# Designing a minibinder against citrate lyase acyl carrier protein

The target is citrate lyase acyl carrier protein from Spirochaetota: MEFIKSEAGSLESSDCLVSVEPSENFILEIVSTVDKQFHELIINDIKSTIEKFKNQHGISELPLKVKIEDRGALSFALKARVMTALSRSIKR

The starting minibinder is: MEELSEEEREKLERKEEKEAEKAAFKEVAESAVRKEKKGLPLTPDEEFVIKLKDSGISLDKIIRIISVAIDKAFDGLPGKSLKELIEEAMN

In silico complex, binder last:
């Protein structure tokens, strides 16, 4: 399976921008404005979404860099943006 | 959609983001109810749903209100964030 650059969302207030690009190894980069006490929950939301994507496509390894630039998105919106960007990254 | 213009493609992509967001919230709402019944820890979004349910708003109505707020946020008018639109809908 081949991947291309993609993104979903925006850098507007209360949103997040998720950017995906091909990489030799999986890299997860998160930049968020929320309080540190919520970082672990945000990371878990992102990881669970990535696992859901991998299971849907039968993928064991993701050769992708995933960058999330969060401006205070609600958790469900953040998960939706991650899934959308990942889905868009699949080369057709 | 074999012959979509760039404008039509962009509109379809925005619709895709909107529908994914609505589906994600529905999953959160259903998870919140299941976890509360089992006494499991809730995420902040799940806590939000339970607070609304405890205030007397049915789960179905919560989902509809949030879906409408998502639609309004994607329209970009009146230039309000999703959080602001949700707060207005709860009044």
């Amino acid at each position: 399976m081949e991947f291309i650059k993609s993104e979903a969302g925006s850098l507007e207030s209360s949103d997040c921008l998720v950017s995906v690009e091909p990489s030799e190894n999986f890299i997860l980069e998160i930049v968020s404005t929320v309080d540190k006490q919520f970082h672990e929950l945000i990371i878990n939301d992102i990881k669970s979404t990535i696992e859901k994507f991998k299971n849907q496509h039968g993928i064991s390894e993701l050769p992708l860099k995933v960058k999330i630039e969060d401006r205070g998105a609600l958790s469900f919106a953040l998960k939706a943006r991650v899934m959308t960007a990942l889905s868009r990254s699949i080369k057709r | 959609m074999e012959e979509l213009s760039e404008e039509e493609r962009e509109k379809l992509e925005r619709k895709e983001e909107k529908e994914a967001e609505k589906a994600a919230f529905k999953e959160v709402a259903e998870s919140a109810v299941r976890k509360e019944k089992k006494g499991l820890p809730l995420t902040p979004d799940e806590e939000f749903v339970i607070k609304l349910k405890d205030s007397g708003i049915s789960l179905d109505k919560i989902i509809r209100i949030i879906s409408v707020a998502i639609d309004k946020a994607f329209d970009g008018l009146p230039g309000k964030s999703l959080k602001e639109l949700i707060e207005e809908a709860m009044n």

All structures and binding changes here come from computed predictions, not from measurements.

## Candidate 1

The predicted outcome of Asp45→Ser with Lys83→Val is a loss of binding. In the parent sequence, binder Asp45 on helix 2 hydrogen-bonds to the backbone of target Ser75 and Phe76, while Lys83 on helix 4 rests on target Ser14. The shorter, uncharged serine only grazes target Leu74 and Ser75, the valine finds no lasting partner, and the binder docks differently.

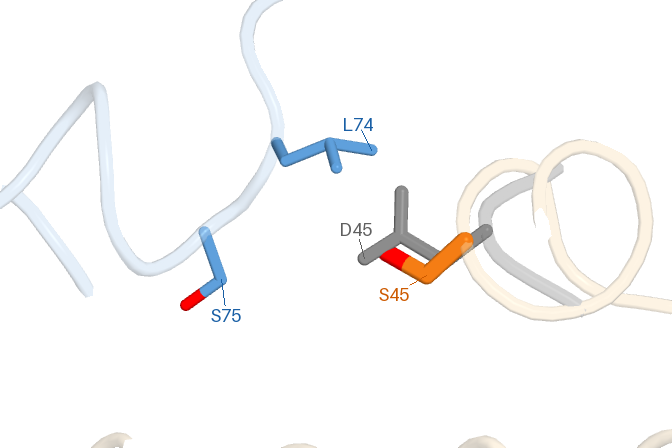
Asp45→Ser near target Leu74 and Ser75, with the old binder laid onto the new pose; in close-ups the old side chain is gray, the new one orange and target residues blue. In every panel, a dashed line is a polar contact in that particular model; the text counts only contacts that most of the models share.

## Candidate 2

With Phe25→Ser and Ser81→Glu, predicted affinity is compromised. Binder Phe25 on helix 1 lies against target Phe76, and Ser81, in a loop, brushes target Ser13 and Ser14. The variant cannot be placed reliably. Losing an aromatic partner for Phe76 is a plausible cause, though the new charge may also contribute.

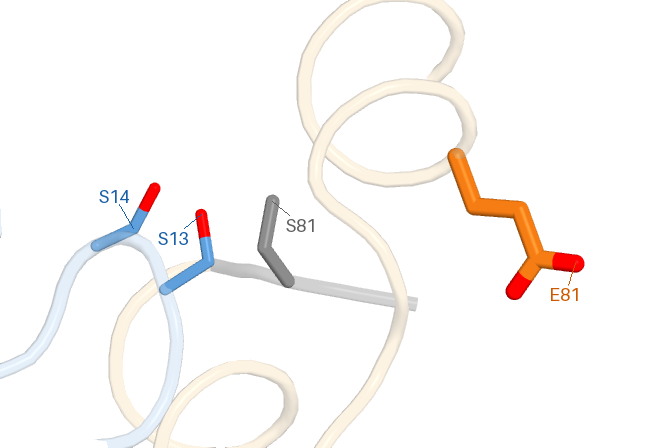
Ser81→Glu near target Ser13 and Ser14, with the variant laid onto the parent's pose.

## Candidate 3

The modelled interaction of the Val28→Ala, Asp45→Ser variant loses strength against the parent sequence. Val28 on helix 1 is another nonpolar neighbor of target Phe76, so the pair trims both the cover over that ring and the side chain bonding to its backbone. No dependable pose emerges.

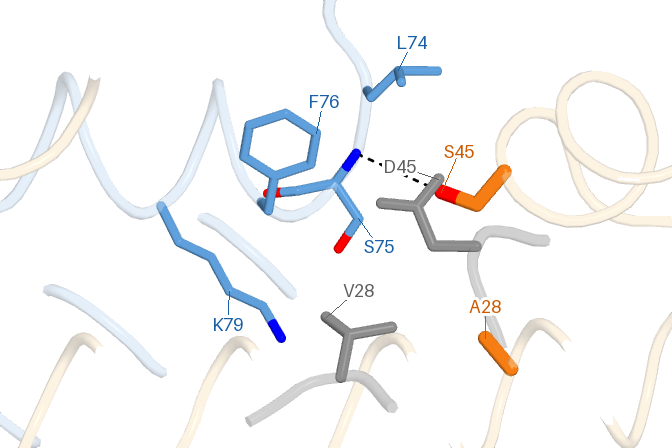
Asp45→Ser and Val28→Ala beside target Leu74, Ser75, Phe76 and Lys79.

## Candidate 4

For Glu27→Pro with Lys83→Leu, computed binding is essentially unaltered, and the parent sequence stays. Glu27 on helix 1 gives up a marginal contact with target Lys52, and Leu83 skims target Ser13 where lysine lay on Ser14. The pose changes, however, so I would not conclude that a helix-breaking proline is harmless in the original arrangement.

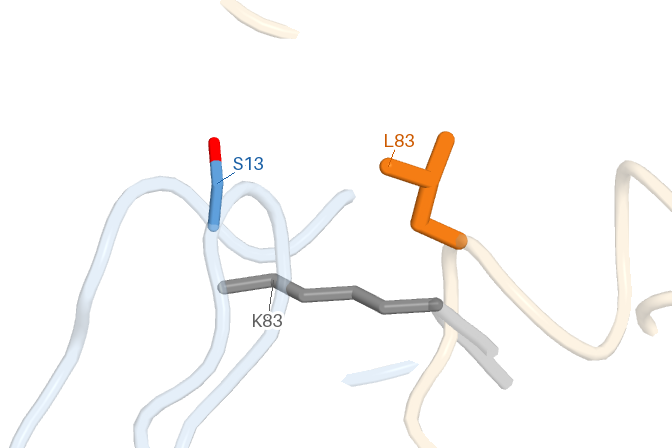
Lys83→Leu near target Ser13, with the old binder laid onto the new pose.

## Candidate 5

Glu16→Gln with Ile70→Pro is predicted to impair binding severely. Glutamine lacks the charge for Glu16's salt bridge to target Arg88. Proline replaces an isoleucine that packs against target Phe76, and may distort helix 3 as well. Either could explain why the binder has no convincing placement.

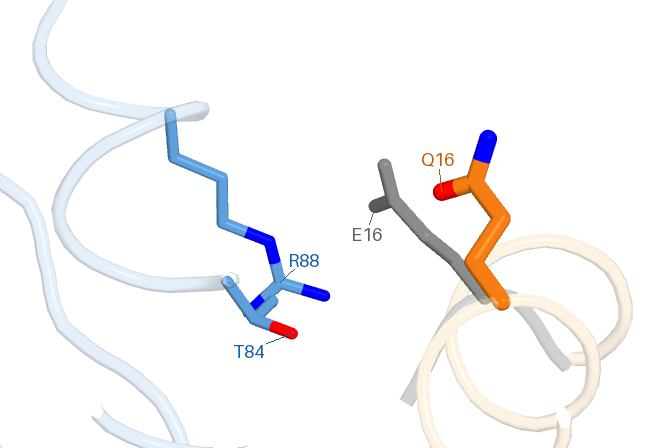
Glu16→Gln near target Thr84 and Arg88, with the variant laid onto the parent's pose.

## Candidate 6

The expected outcome of Glu21→Met, Asp45→Lys and Ala69→Val is a large loss of binding. Glu21 on helix 1 lies across target Phe76 and Ala77 and pairs with Arg81, which methionine cannot do electrostatically. Lysine at binder position 45 cannot accept hydrogen bonds as aspartate does, while Ala69 has no stable contact to lose. The resulting pose is too uncertain to interpret.

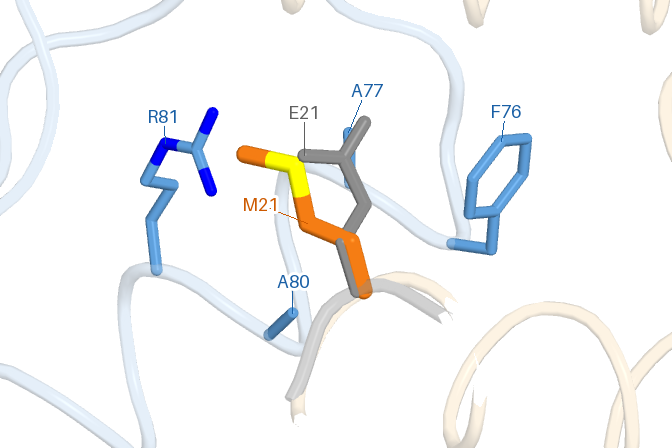
Glu21→Met near target Phe76, Ala77, Ala80 and Arg81, with the variant laid onto the parent's pose.

## Candidate 7

With Ala24→Thr and Ile65→Arg, predicted affinity is greatly improved. Position 24 on helix 1 still meets target Phe76, now with a larger, branched side chain, and binder Asp45 gains a hydrogen bond to target Ser75. Position 65 on helix 3 makes no sustained contact before or after. A snugger fit at threonine is a reasonable inference, but an indirect effect of the arginine remains possible. Both changes enter the parent sequence.

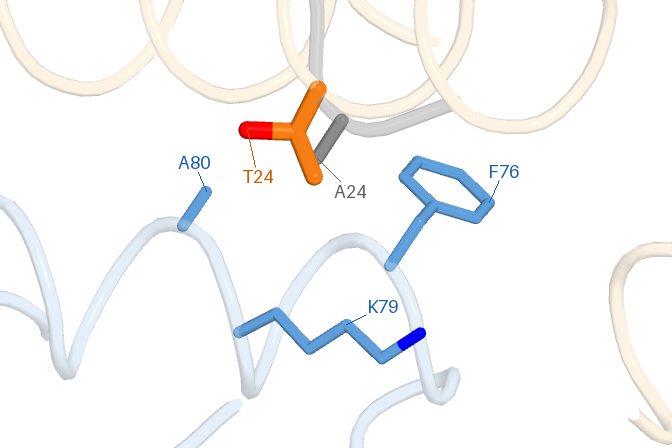
Ala24→Thr beside target Phe76, Lys79 and Ala80.

## Candidate 8

The modelled interaction of the Met1→Ser, Ile66→Val variant gains strength over the parent sequence. The terminal residue stays clear of the interface, and position 66 on helix 3 only grazes target Phe76 either way. Elsewhere, binder Thr24 now also packs against target Lys79 and Ala80. Perhaps the smaller valine lets the helices settle closer, although neither change is tested alone. Both are carried forward.

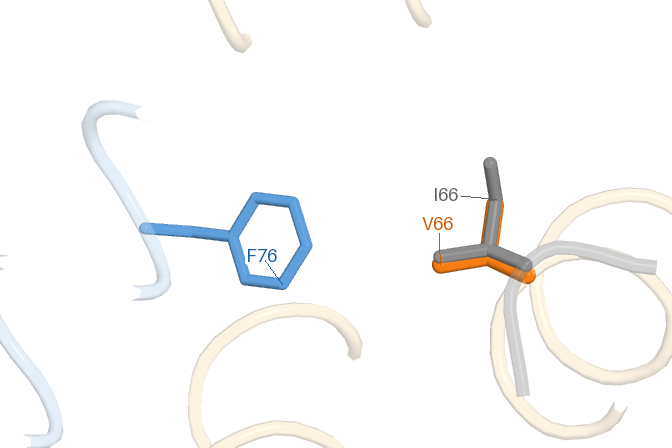
Ile66→Val near target Phe76.

## Candidate 9

For Glu13→Gln, Glu21→Gln and Asp45→Ser, computed binding is much weaker. In the parent sequence, Glu13 on helix 1 leans on target Arg88 and bonds to it through the backbone, Glu21 pairs with target Arg81, and binder Asp45 holds the backbone of target Phe76. With these acids neutralized, the binder has no reliable position, which suggests that this basic face favors carboxylates.

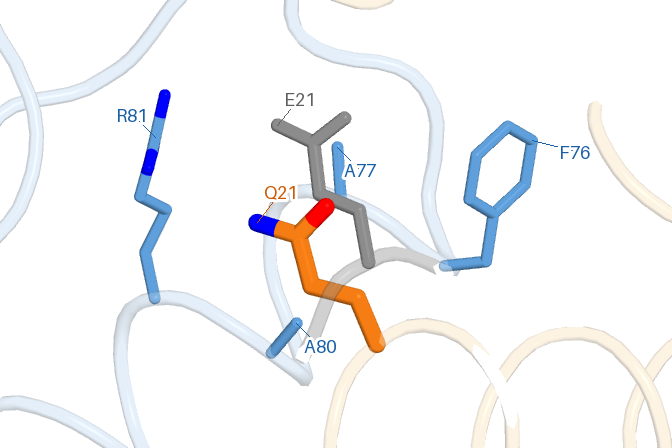
Glu21→Gln beside target Phe76, Ala77, Ala80 and Arg81.

## Candidate 10

Phe25→His, Thr43→Phe and Ser81→Asn together probably impair binding, and by a wide margin. The more polar His25 scarcely reaches target Phe76, and Asn81 brushes target Ser14 as serine did. In its loop, Phe43 spreads over target Leu41, Ile42, Asp45, Leu74, Ser75 and Leu78, where threonine merely grazed the aspartate.

Binder Val28 gains packing on target Phe76, and binder Pro44 and Asp45 on target Leu74. But Glu17 loses its packing on target Ala8, and Glu21 on target Ala77 and Arg81. The new contacts apparently fail to compensate for a loosened helix 1.

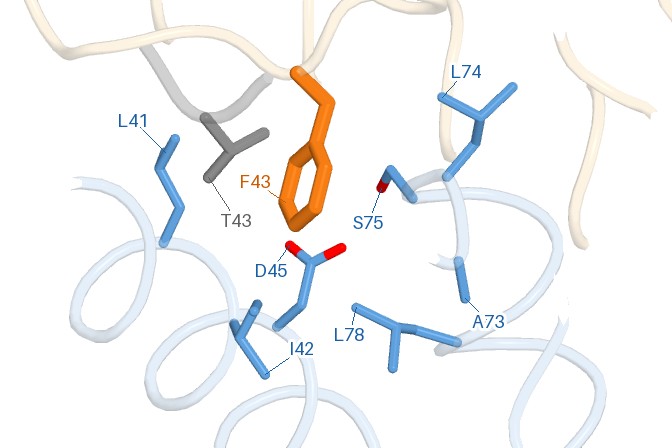
Thr43→Phe among target Leu41, Ile42, Asp45, Ala73, Leu74, Ser75 and Leu78, with the old binder laid onto the new pose.

## Candidate 11

The predicted outcome of Glu27→Tyr with Ile86→Phe is a loss of binding. In the current parent sequence, Glu27 forms a salt bridge with target Lys52, and Ile86 on helix 4 packs against target Phe76. Neither new ring keeps a lasting contact, and the binder shifts pose. Tyrosine lacks the charge, and phenylalanine may be too bulky for its place.

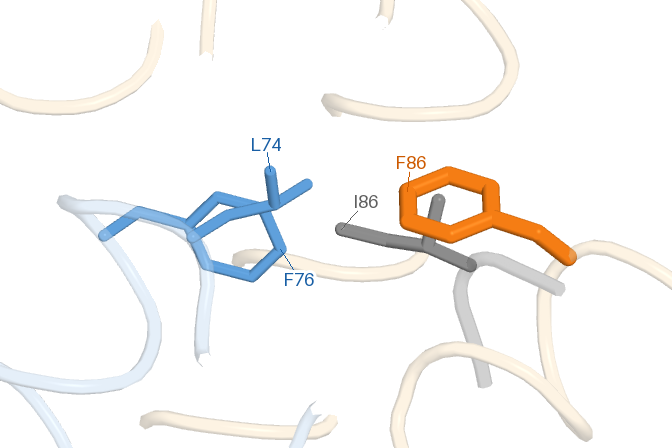
Ile86→Phe near target Leu74 and Phe76, with the old binder laid onto the new pose.

## Candidate 12

With Glu13→Leu, Thr24→Ala and Val28→Ala, expected affinity is reduced. Leu13 preserves the packing and backbone hydrogen bond with target Arg88, so those contacts need no acid. Ala24 keeps target Phe76 but no longer reaches Lys79 or Ala80, and Ala28 loses valine's light touch on Phe76 and Lys79. The thinner face of helix 1 is the likelier cause.

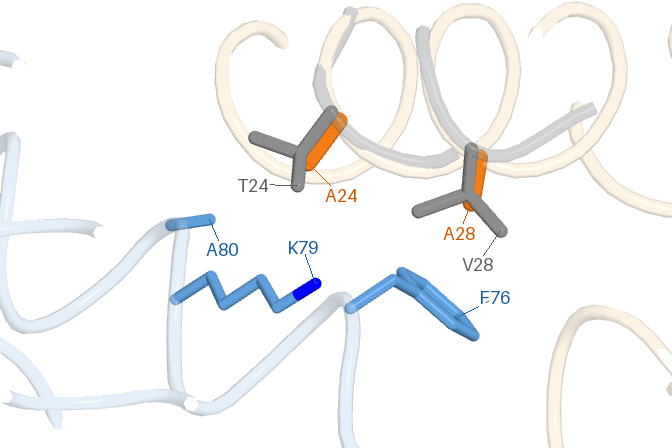
Thr24→Ala and Val28→Ala beside target Phe76, Lys79 and Ala80.

## Candidate 13

The modelled interaction of the Lys15→Gln, Pro78→Ser, Ser81→Thr variant is stronger than that of the parent sequence. Positions 15, on helix 1, and 78, in a loop, make no persistent contact before or after. Thr81 packs against target Ser14, which serine only brushed, plausibly thanks to its extra methyl group. Binder Glu21 also trades packing on target Arg81 for Phe76 while keeping its salt bridge. All three changes are kept.

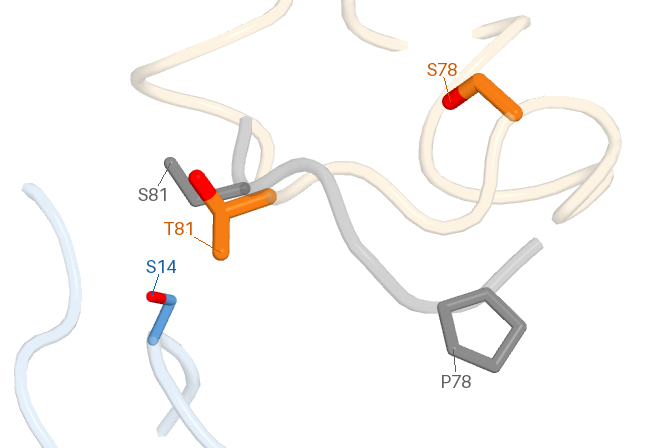
Ser81→Thr and Pro78→Ser, with target Ser14.

## Candidate 14

For Lys51→Arg with Val68→Lys, computed binding is about the same. These positions, on helices 2 and 3, do not engage the target with either the old or the new side chains, which fits the lack of effect. The parent sequence stands.

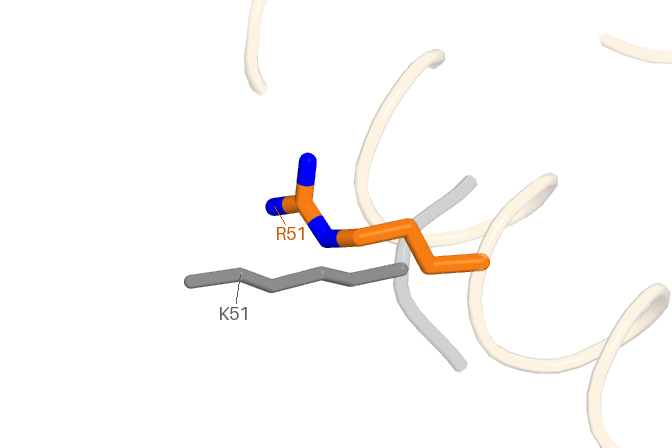
Lys51→Arg, with no target residue close enough to be drawn.

## Candidate 15

Glu17→Asp, Thr24→Leu and Val28→Leu are predicted to impair binding sharply. On helix 1, the shorter Asp17 retains the salt bridge to target Arg88, but loses glutamate's packing on Arg88 and Ala8 and its hydrogen bond to the Gly9 backbone. Leu24 keeps target Lys79 and Ala80 but leaves Phe76, which Leu28 now packs against. Binder Asp45 loses its bond to the Phe76 backbone, and Ile86 its packing on that residue, so the leucines may be crowding the site.

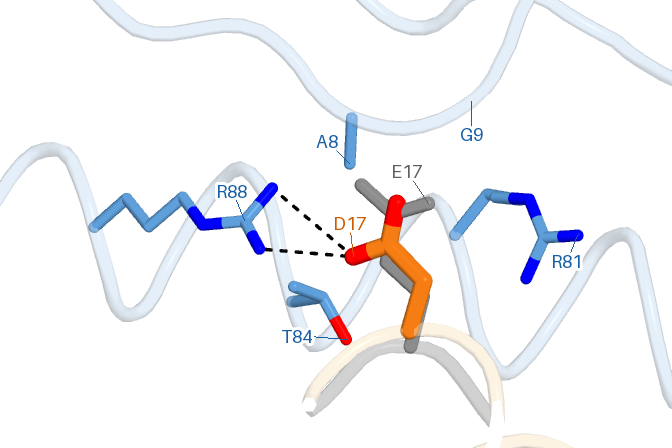
Glu17→Asp beside target Ala8, Gly9, Arg81, Thr84 and Arg88.

## Candidate 16

The expected outcome of Thr24→Ala, Lys53→Leu and Phe74→Leu is a large loss of binding. Alanine again gives up target Lys79 and Ala80. Position 53 on helix 2 stays off the interface, and position 74 on helix 3 still just grazes target Arg81. Binder Asp45 also loses packing on target Ser75, and Ile86 on target Phe76. The direct contacts hardly explain so large a drop; the leucines may disturb the binder's own packing.

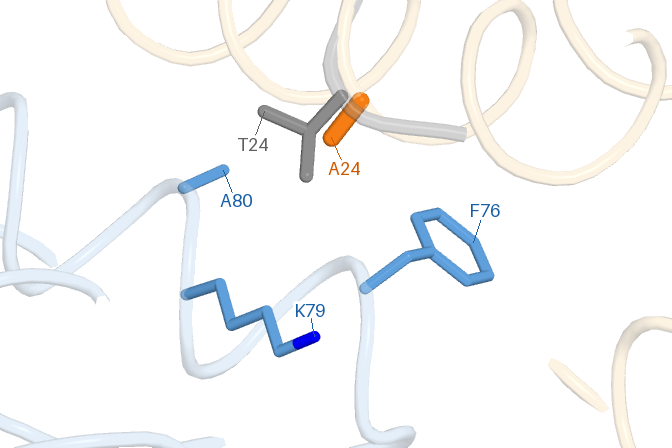
Thr24→Ala beside target Phe76, Lys79 and Ala80.

## Candidate 17

With Thr24→Ala and Thr81→Ser, predicted affinity is compromised. Both positions revert to their starting residues: Ala24 holds only target Phe76, and Ser81 falls back to brushing target Ser14. This supports the value of the threonines as a pair without separating their contributions.

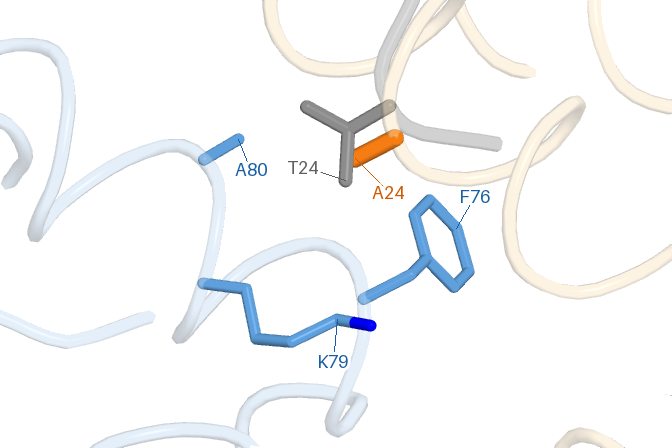
Thr24→Ala near target Phe76, Lys79 and Ala80.

## The final design and what the target favors

The best design is candidate 13, with a confidently modelled interface and much stronger predicted binding than the start. It carries Met1→Ser, Lys15→Gln, Ala24→Thr, Ile65→Arg, Ile66→Val, Pro78→Ser and Ser81→Thr.

Its sequence is: SEELSEEEREKLERQEEKEAEKATFKEVAESAVRKEKKGLPLTPDEEFVIKLKDSGISLDKIIRRVSVAIDKAFDGLSGKTLKELIEEAMN

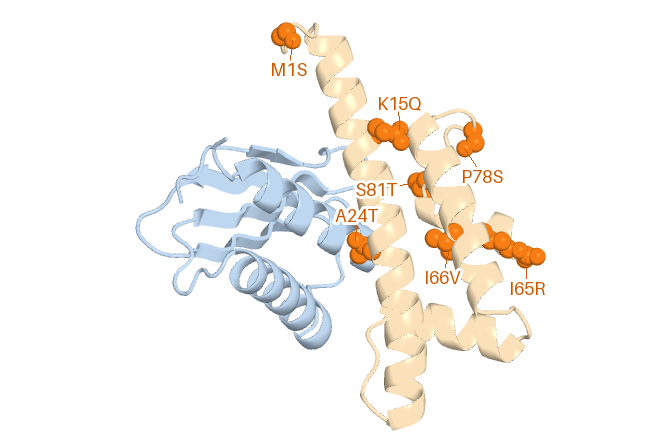
The final complex, with the target pale blue, the binder pale orange and side chains that differ from the start as orange spheres.

The predictions favor a close, largely nonpolar enclosure for target Phe76, built from binder Phe25, Ile70, Leu82 and Ile86 along with Glu21 and Thr24. Small branched side chains suit the edges: Thr24 extends to target Lys79 and Ala80, and Thr81 rests on target Ser14.

Around that center, they favor acids. Binder Asp45 bonds to the backbone of target Ser75 and Phe76, Glu21 pairs with target Arg81, and Glu27 with target Lys52. Binder Glu16 and Glu17 pair with target Arg88, and Glu17 has the length to reach target Ala8 and Gly9 too. Position 13 contributes packing and a backbone bond that leucine also supplies.

Because the changes come in groups, the cautions are inferences. The predictions argue against replacing Asp45 or Phe25, neutralizing Glu16 or Glu21, shortening Glu17, or putting proline at position 70. They also discourage shrinking or enlarging Thr24 and Val28, and adding aromatic bulk at 43 or 86. Extra contacts appear to be of little use when they unseat helix 1 or disturb the fit around target Phe76.